Annotated walk-through: an antibody Fv against an archaeal exosome protein

The target is an exosome protein from Caldiarchaeum subterraneum, possibly one domain of it. The exosome is a complex that processes and degrades RNA. The binder is an antibody Fv with a heavy chain (HC) and a light chain (LC). Everything said here about structure and binding comes from computed models, not from measurements.

Target sequence: MLKLVKLTCRTHVYSTENIEKVKKAVKNILGENILPSSKTSLTGHFGDNITVLEYVGENPDQVGEIFKRVVARVGMSVVGVEERGGGGGKLHIRLDKQKAYLGEVAAEDIDPIKLEFTYVGDWREALKWQSIT

Starting binder, HC then LC: VH: EVQLVESGGGLVQPGRSLKLSCLASGSTISKSGMKWIRQAPGKGLEWVASISLSGSKTYYADTVKGRFTISRDNARNTLYLQMTSLRSEDTALYYCAAPLYQVWFEPGYFWGPGTVVTVSS VL: EIVLTQSPTTMAASPGEKVTLNCLASSSVEYVTWYQQKSGASPKLWIYGTSNLASGVPNRFSGSGSGTSYSLAISSMEAEDVATYYCLHVNFRGKLTFGAGTKLELK

Predicted complex (target, then binder):
């Protein structure tokens, strides 16, 4: 039985970007209610002034709902599966940051919003939630 | 699991054009972004171009910008590099590369055996 | 505009010796990736996310570092470790920045 128990979301804000627009892009993916429990990490110099936004969700009902909603849009074919022994692991999804600002959930791997879901059980059960496209 | 095979290399004169192909097998390239990387004889590795998994974002090394075009045909499971205005410094073994895993960190890439491009009079 | 500077350019080690290869970034980066390339072969993923060994990599290898300073270490040199090792950084535009490589030789 598949259960999503944790979500870590991370994305970069480059010096040429408006941080509030990037925060809105993340909010469009995660929903309004998960934001308050998130940590925002400030990273030091990376040559350019780059801010790393990080959000952490640990409510399984909220995390599971986000996962199902995202997979319904992008499908399981773009989900990276990192299995660990003992019936669990991590599921990785990368989403288009710019399209997320516009309300669209689309897979993209350059300059993404990165999602890492920690799961227990059989990840193959998630196939029932994917969109057929 | 995924195997990559580059083709289309050869000997060409400066100023000419060449189109490289990279055919993937064992899995579809639509699952990930792809890259072209080259290695000149006796030299290190040099990134050439990247294309995102959707194909909507492309980026190029300054040394090739304006001359090279990366593209993909997901239905044919193929990555391309269109090279124009070739120069002697473009002589190299050209690799295509795909991510080995979809993991949290930008992972490593698995690589094809490469195709040789020689630009010489 | 990240530049990775690897040192030393060439290194020789006897069997059993400890080996340390360095990768210095011109500005702070989140992590580096290491590749092993044997003569005549394609590069192979060796260490990702600074310290995670790729599948099949012997436990005598380790990676460490943060900020601008990163290293790959071999606790006990073996003949099969002869190769060129590259460090790599990937930026937000999917640009791969490689170091120039360190050639590790036996003896």
């Amino acid at each position: 039985m598949l259960k999503l128990v944790k979500l870590t979301c991370r994305t970069h804000v480059y010096s040429t970007e408006n941080i509030e627009k990037v925060k809105k892009a993340v909010k469009n993916i995660l929903g309004e209610n998960i934001l308050p429990s998130s940590k925002t990490s400030l990273t030091g110099h990376f040559g350019d002034n780059i801010t790393v936004l990080e959000y952490v969700g640990e409510n399984p009902d909220q995390v599971g709902e986000i996962f199902k909603r995202v997979v319904a849009r992008v499908g399981m074919s773009v989900v990276g599966v990192e299995e660990r022994g003992g019936g669990g692991g991590k599921l990785h999804i990368r989403l288009d940051k710019q399209k997320a600002y516009l309300g669209e959930v689309a897979a993209e791997d350059i300059d993404p919003i990165k999602l890492e879901f920690t799961y227990v059980g059989d990840w193959r059960e998630a196939l029932k939630w994917q969109s057929i496209t | 699991e995924v195997q990559l095979v580059e083709s289309g290399g050869g000997l060409v004169q400066p100023g000419r054009s060449l189109k490289l192909s990279c055919l993937a097998s064992g899995s579809t390239i639509s699952k990930s972004g792809m890259k072209w990387i080259r290695q000149a004889p006796g030299k290190g590795l040099e990134w050439v171009a990247s294309i995102s998994l959707s194909g909507s974002k492309t980026y190029y090394a300054d040394t090739v910008k304006g001359r090279f075009t990366i593209s993909r045909d997901n239905a044919r499971n193929t990555l391309y590099l269109q090279m124009t205005s070739l120069r002697s410094e473009d002589t190299a073994l050209y690799y295509c590369a795909a991510p080995l895993y979809q993991v949290w960190f930008e992972p490593g890439y698995f690589w094809g055996p490469g195709t040789v491009v020689t630009v010489s009079s | 505009e990240i530049v990775l500077t690897q040192s030393p350019t060439t290194m020789a080690a006897s069997p059993g010796e400890k080996v340390t290869l360095n990768c210095l970034a011109s500005s702070s980066v989140e992590y580096v990736t290491w590749y092993q390339q044997k003569s005549g072969a394609s590069p192979k993923l060796w260490i990702y996310g600074t310290s995670n060994l790729a599948s099949g990599v012997p436990n005598r290898f380790s990676g460490s570092g943060s900020g601008t300073s990163y290293s790959l270490a071999i606790s006990s040199m073996e003949a099969e470790d002869v190769a060129t090792y590259y460090c790599l950084h990937v930026n937000f535009r999917g640009k791969l920045t490689f170091g120039a490589g360190t050639k590790l030789e036996l003896k």

Binder residues are numbered sequentially along each chain, not by an antibody scheme, and always carry HC or LC; residues without a chain label belong to the target.

The site has two characters. One side is an acidic loop, A107 to P112, with E108, D109 and D111 around the greasy I110. The other is a set of strands rich in positive or potentially positive side chains: R10, H12, H92, R94 and K114. Nearby lie Y14, the H45–F46 loop with D48, and a helix bearing S77 and V78. In the starting model, CDR-H1 and CDR-H2 cover the acidic loop, HC W104 in CDR-H3 lies over the strands, and the light chain reaches H12, Y14 and D111.

The first step pairs HC S52T with LC S28G. HC S52, in CDR-H2, hydrogen-bonds to E108 and packs against I110; LC S28, in CDR-L1, only grazes H45. The pair is likely a setback in predicted binding, so the starting binder remains the best design so far. HC T52 still leans on E108 but loses the hydrogen bond and I110, and nearby HC S54 and S56 lose their hydrogen bonds to E108 too. Perhaps the extra methyl group disturbs a snug polar patch.

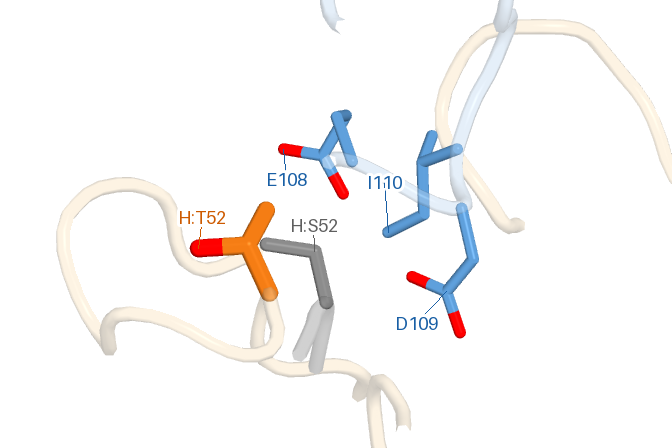
HC S52T beside E108, D109 and I110, with the old side chain in gray, the new one in orange and the target's residues in blue. Each close-up shows one of several predicted models, with close polar atoms joined by dashes; the text counts only contacts that most of the models share.

The next step combines HC L53R with LC F92D. HC L53, in CDR-H2, packs on A107 and E108, and its backbone bonds to E108 and D109. LC F92, in CDR-L3, packs on Y14 while its backbone pairs with that of D111. Honestly, the double mutant looks like a wash in the prediction, and neither mutation is kept. The binder settles in a somewhat different pose. LC D92 gains a hydrogen bond to H12 and a salt bridge with K114, as an acid might among basic groups, but HC W104 loses its packing on R10, which may offset the gain.

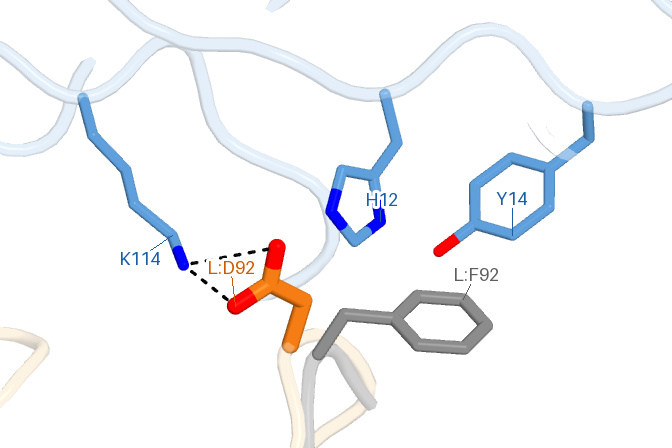
LC F92D near H12, Y14 and K114, with the old binder laid onto the new pose.

LC F92D returns in the following step, this time with HC G33S. HC G33, in CDR-H1, offers only a backbone hydrogen bond to D109; LC F92 is as before, on Y14 and D111. Predicted affinity for this variant goes up, and both mutations are carried forward in the new best design so far. HC S33 keeps the backbone bond, adds a side-chain hydrogen bond to D109 and packs on I110. LC D92 bonds to H12 and touches P112, while neighboring LC R93 takes up the packing on Y14. A small hydroxyl suits an acidic partner, which may help, but the two mutations arrive together and the credit can't be divided.

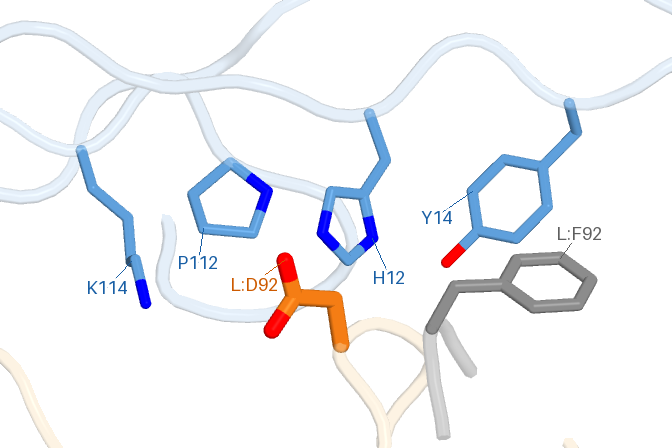
LC F92D near H12, Y14, P112 and K114.

Now HC S33M is tried with HC S54T. HC S33 has the D109 and I110 contacts just described, while HC S54, in CDR-H2, lies loosely beside E108. The pair probably impairs binding, according to the prediction, and is dropped. HC M33 still packs on D109 and I110 and keeps its backbone bond, but the side-chain hydrogen bond to D109 is gone. Methionine's nonpolar side chain is probably a poorer match for that acid than serine's hydroxyl.

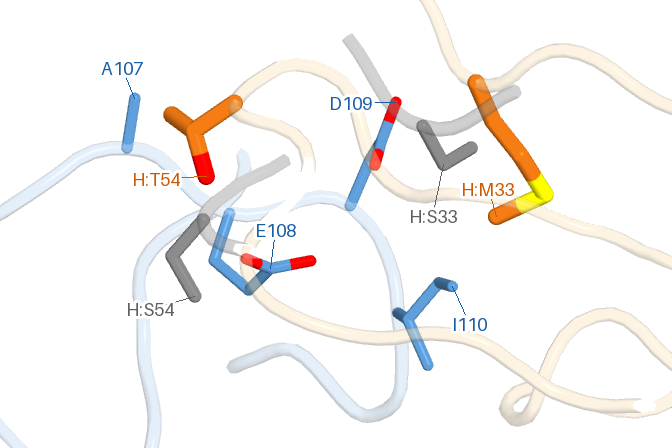
HC S33M and HC S54T beside A107, E108, D109 and I110.

Two neighbors in CDR-H1 change next: HC K31V and HC S32E. HC K31 sits at the edge of the helix, near S77 and V78, and HC S32 is close to D109 without a firm contact. The model says this pair weakens the interface with the target, and the best design so far stands. The contacts hardly change, so they explain little. One plausible reason is charge: the pair removes a positive group and places a negative one near the acidic D109.

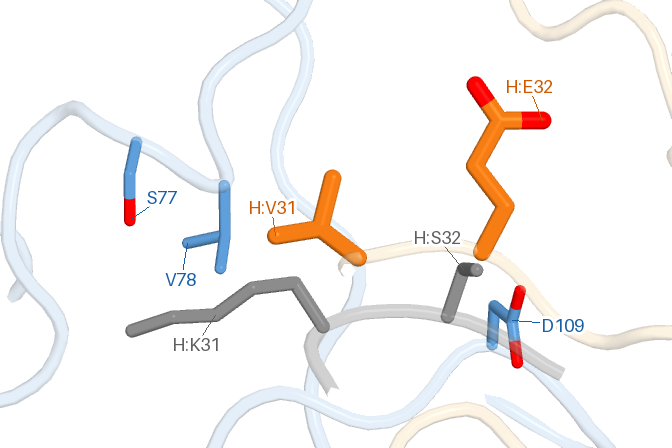
HC K31V and HC S32E near S77, V78 and D109.

The following step goes for bulk in CDR-H2, with HC S52Y and HC S54K. In the best design so far, HC S52 packs on I110 and HC S54 lies near E108. It is through these two mutations that the binder is modified, and its predicted affinity for the target falls sharply; both are discarded. The model can't place the new side chains reliably, so no contact can be read from it. Two much larger side chains may simply not fit here, though lysine's charge alone would have suited E108.

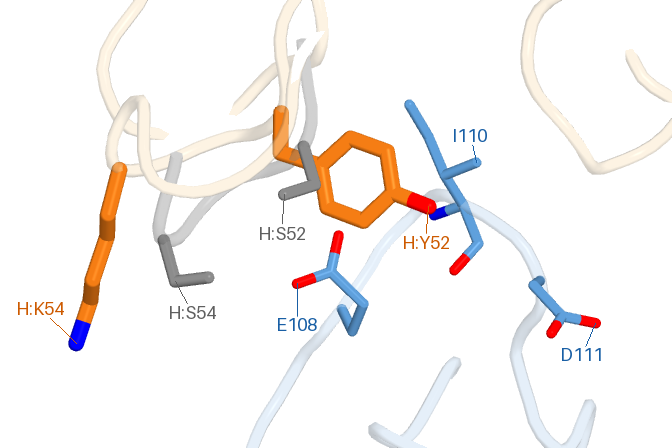
HC S52Y and HC S54K near E108, I110 and D111.

HC L53I comes next, together with LC N91D. HC L53 packs on A107 and E108 and makes a backbone bond to E108; LC N91, in CDR-L3, has no lasting contact with the target. This pair is likely an improvement in predicted binding, and both mutations join the best design so far. HC I53 repeats the contacts of the leucine, so they don't show what it adds. LC D91 is easier to read: its side chain hydrogen-bonds to the backbone of H45 and packs on that residue. HC Y101 also gains a hydrogen bond to D109. The new polar contacts may account for the gain, but the pair is not separated.

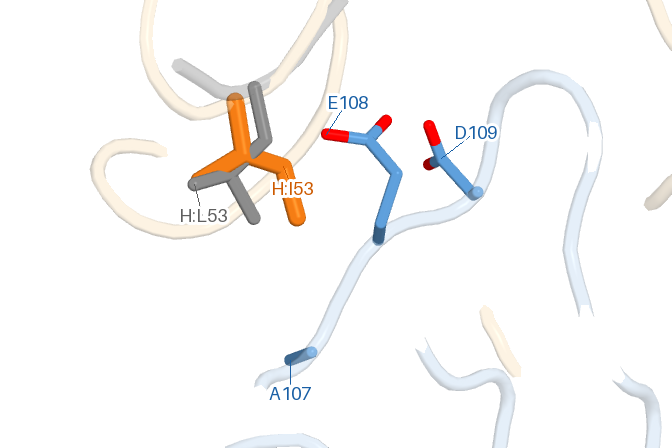
HC L53I beside A107, E108 and D109.

HC S54I and HC E106N follow. HC S54 is still loosely placed near E108, and HC E106, in CDR-H3, is near R94. Honestly, the double mutant looks like a step backward in the prediction, and it is not kept. HC I54 drifts toward K99 and HC N106 stays by R94, neither with a firm contact. Contacts alone don't settle the matter, though swapping an acid for a neutral group beside an arginine could cost some attraction.

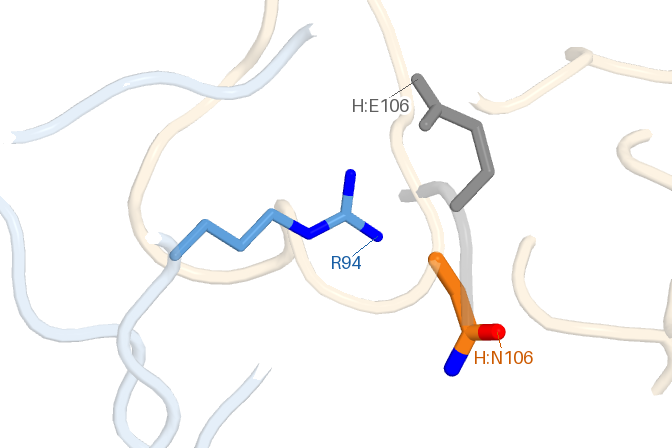
HC E106N near R94.

Arginine is tried again at position 53, as HC I53R, with HC P107W in CDR-H3. HC I53 packs on A107 and E108 and has its backbone bond to E108, while HC P107 packs on R94. Predicted affinity for this variant goes down, and the best design so far is unchanged. HC R53 gains a side-chain hydrogen bond to the backbone of A107 but gives up its packing, and HC W107 finds no steady partner. The lost packing at both positions is a reasonable explanation.

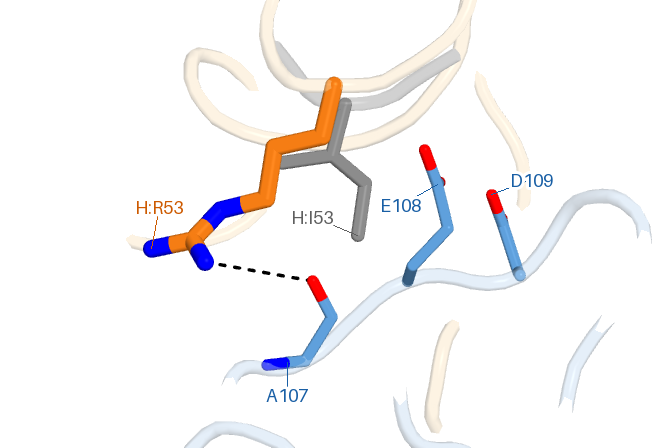
HC I53R beside A107, E108 and D109.

The next pair is HC S33P and HC Q102N. HC S33 holds D109 by backbone and side chain and packs on I110; HC Q102, in CDR-H3, passes close to E82 and H92. Together they probably impair binding by a wide margin in the prediction, and they are rejected. The pose shifts, HC P33 keeps only packing on D109, and HC N102 moves near G80 and V81. Proline has no polar side chain to replace serine's bond to D109, which likely contributes.

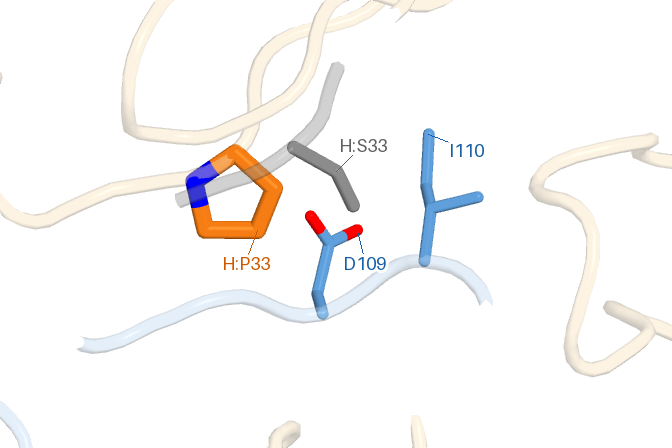
HC S33P near D109 and I110.

HC Y101H is now joined by LC R93Q. HC Y101, in CDR-H3, packs on R94 and D109 and hydrogen-bonds to D109. LC R93, in CDR-L3, packs on Y14 and F46 and forms a salt bridge with D48. The model says the pair weakens the interface with the target, so neither is adopted. HC H101 loses its contacts, LC Q93 keeps only Y14, and the pose moves. Glutamine is neutral and can't replace the salt bridge to D48, a likely part of the loss.

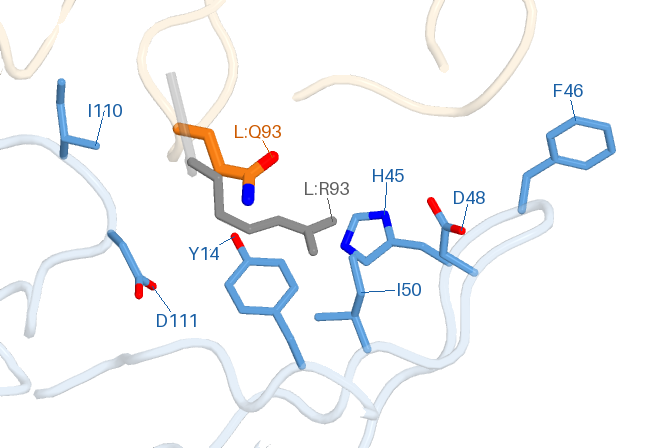
LC R93Q among Y14, H45, F46, D48, I50, I110 and D111.

HC V103G and LC E30L are the next two. HC V103, in CDR-H3, passes near H92 and R94, while LC E30, in CDR-L1, has a salt bridge with R10 and packs on L42. It is through these mutations that the binder is modified, and its predicted affinity for the target holds steady; the best design so far keeps its valine and glutamate. HC G103 stays in the same neighborhood, and LC L30 merely approaches H12. Losing the salt bridge might be offset by new contacts elsewhere, including a backbone bond from HC W104 to K114.

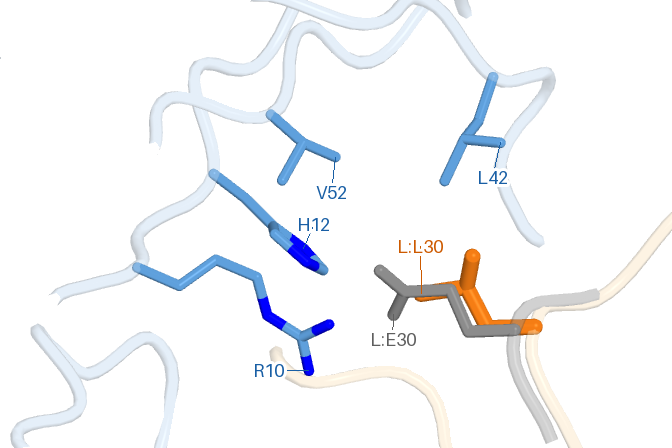
LC E30L near R10, H12, L42 and V52.

LC R93 changes again, to tyrosine (LC R93Y), alongside HC T28I. The arginine's contacts are still Y14, F46 and the D48 salt bridge; HC T28, in CDR-H1, has no steady contact. The pair is likely a severe setback in predicted binding, and it goes no further. HC I28 gains packing on S77, and LC Y93 remains on Y14 but loses F46 and D48. As with glutamine, an uncharged side chain can't supply the salt bridge.

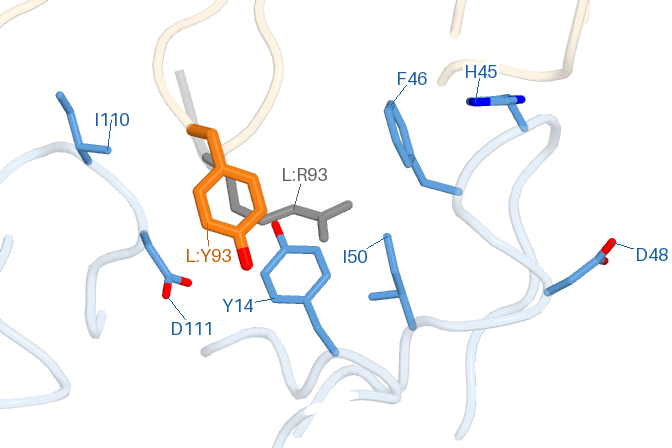
LC R93Y among Y14, H45, F46, D48, I50, I110 and D111.

Four mutations then enter CDR-H3 at once: HC P99V, Q102R, W104R and F105Y. HC P99 is near D109, and HC Q102 is near E82 and H92. HC W104 packs broadly on T8, R10, K114, L115 and E116, with a backbone bond to R94; HC F105 also bonds to R94 through its backbone. Honestly, this mutant looks like an improvement in the prediction, and all four are carried forward. HC R102 forms a salt bridge with D109 and packs on V78, a natural match of opposite charges. HC R104 loses the tryptophan's packing and sits near R10, a like charge that should not help, though its backbone bond stays. The gain belongs to the set, not to any one member.

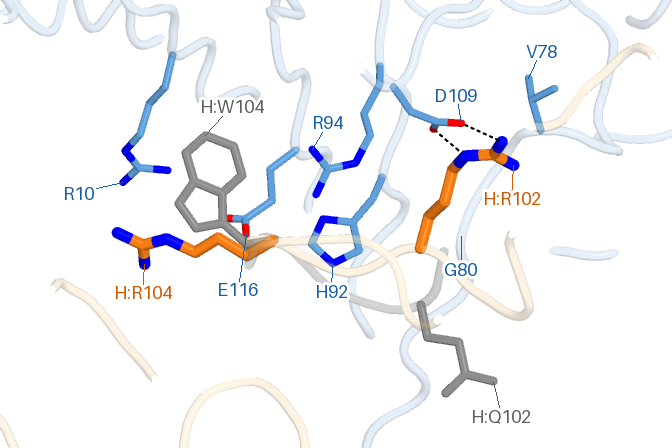
HC Q102R and HC W104R among R10, V78, G80, H92, R94, D109 and E116.

HC V103F and LC V32L are tried on this new background. HC V103 now has a backbone bond to R94, and LC V32, in CDR-L1, has no steady contact. Predicted affinity for the variant stays the same, and the best design so far keeps both valines. HC F103 preserves the backbone bond and LC L32 remains without a partner. Both changes swap one nonpolar side chain for another, in keeping with the flat result.

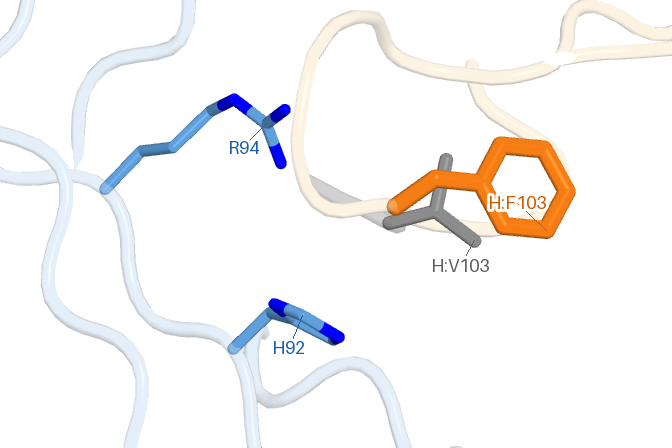
HC V103F near H92 and R94.

The next step changes four HC residues: S52T, I53V, V99H and R102G. HC S52 is near E108 and I110, HC I53 packs on A107 and E108 with its backbone bond to E108, HC V99 is near D109, and HC R102 has its D109 salt bridge and V78 packing. The set probably impairs binding in the prediction and is left out. HC T52 and HC H99 gain packing, but HC V53 loses A107, and HC G102 has only a backbone bond to V81. Glycine has no side chain to hold D109, a likely cost among several.

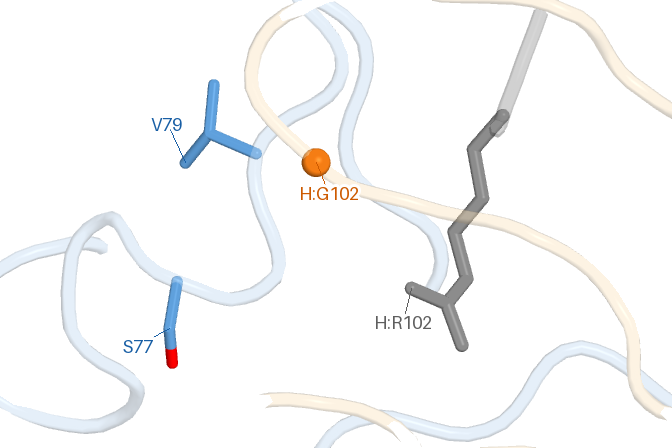
HC R102G near S77 and V79, with the old binder laid onto the new pose.

The last step combines HC I53E, Y59F and V103P with LC T97S. HC I53 has its usual place on A107 and E108, HC Y59 in CDR-H2 packs on I110, HC V103 has its backbone bond to R94, and LC T97 in CDR-L3 hydrogen-bonds to H45. The model says the set greatly weakens the interface with the target, and nothing is kept. HC F59 still packs on I110, but HC E53 retains only its backbone bond, and the contacts of HC V103 and LC T97 are lost. A negative side chain beside E108 is likely unwelcome, though four changes share the blame.

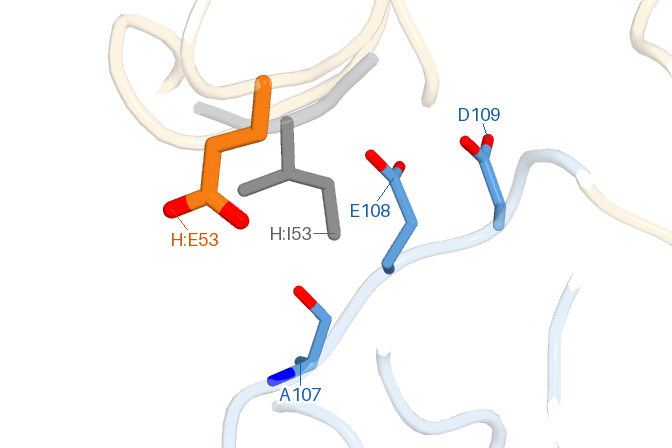
HC I53E beside A107, E108 and D109.

The overall best is therefore the design with HC G33S, L53I, P99V, Q102R, W104R and F105Y, and LC N91D and F92D. It is predicted to bind far better than the starting binder.

Final binder, HC then LC: VH: EVQLVESGGGLVQPGRSLKLSCLASGSTISKSSMKWIRQAPGKGLEWVASISISGSKTYYADTVKGRFTISRDNARNTLYLQMTSLRSEDTALYYCAAVLYRVRYEPGYFWGPGTVVTVSS VL: EIVLTQSPTTMAASPGEKVTLNCLASSSVEYVTWYQQKSGASPKLWIYGTSNLASGVPNRFSGSGSGTSYSLAISSMEAEDVATYYCLHVDDRGKLTFGAGTKLELK

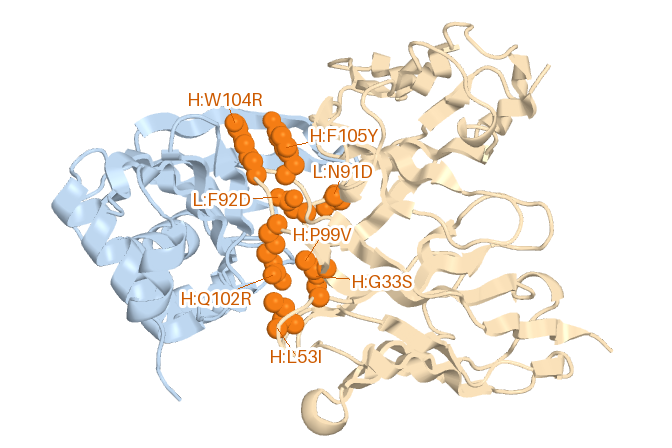
The whole final complex, with the target in pale blue, the binder in pale orange and the side chains that differ from the start as orange spheres.

What does this target want from a binder? Against the acidic loop, the predictions favor small hydroxyls and positive charge. HC 33 does best as serine, bonded to D109; methionine and proline there both appear in losing pairs. HC 52 and HC 54 are best left as serine, since every replacement tried there belongs to a losing set. HC 53 favors isoleucine packed on A107 and E108, while arginine brings no gain and glutamate appears in a badly losing set. HC R102 suits D109, and HC K57 and Y59 complete the grip on the loop in the final model. Extra negative charge near E108 or D109 is best avoided.

Toward the basic strands and the H45 loop, the light chain favors acids at 91 and 92, near H45, H12 and K114, and an arginine at 93, paired with D48. Both neutral replacements at 93 sit in losing pairs. HC 103 tolerates glycine or phenylalanine, but proline, in a losing set, gives up the backbone bond to R94. HC R104 remains a puzzle, since it sits near a like charge in the best design. Because most mutations were tested in company, these are leanings of the predictions, and single changes would be the way to sharpen them.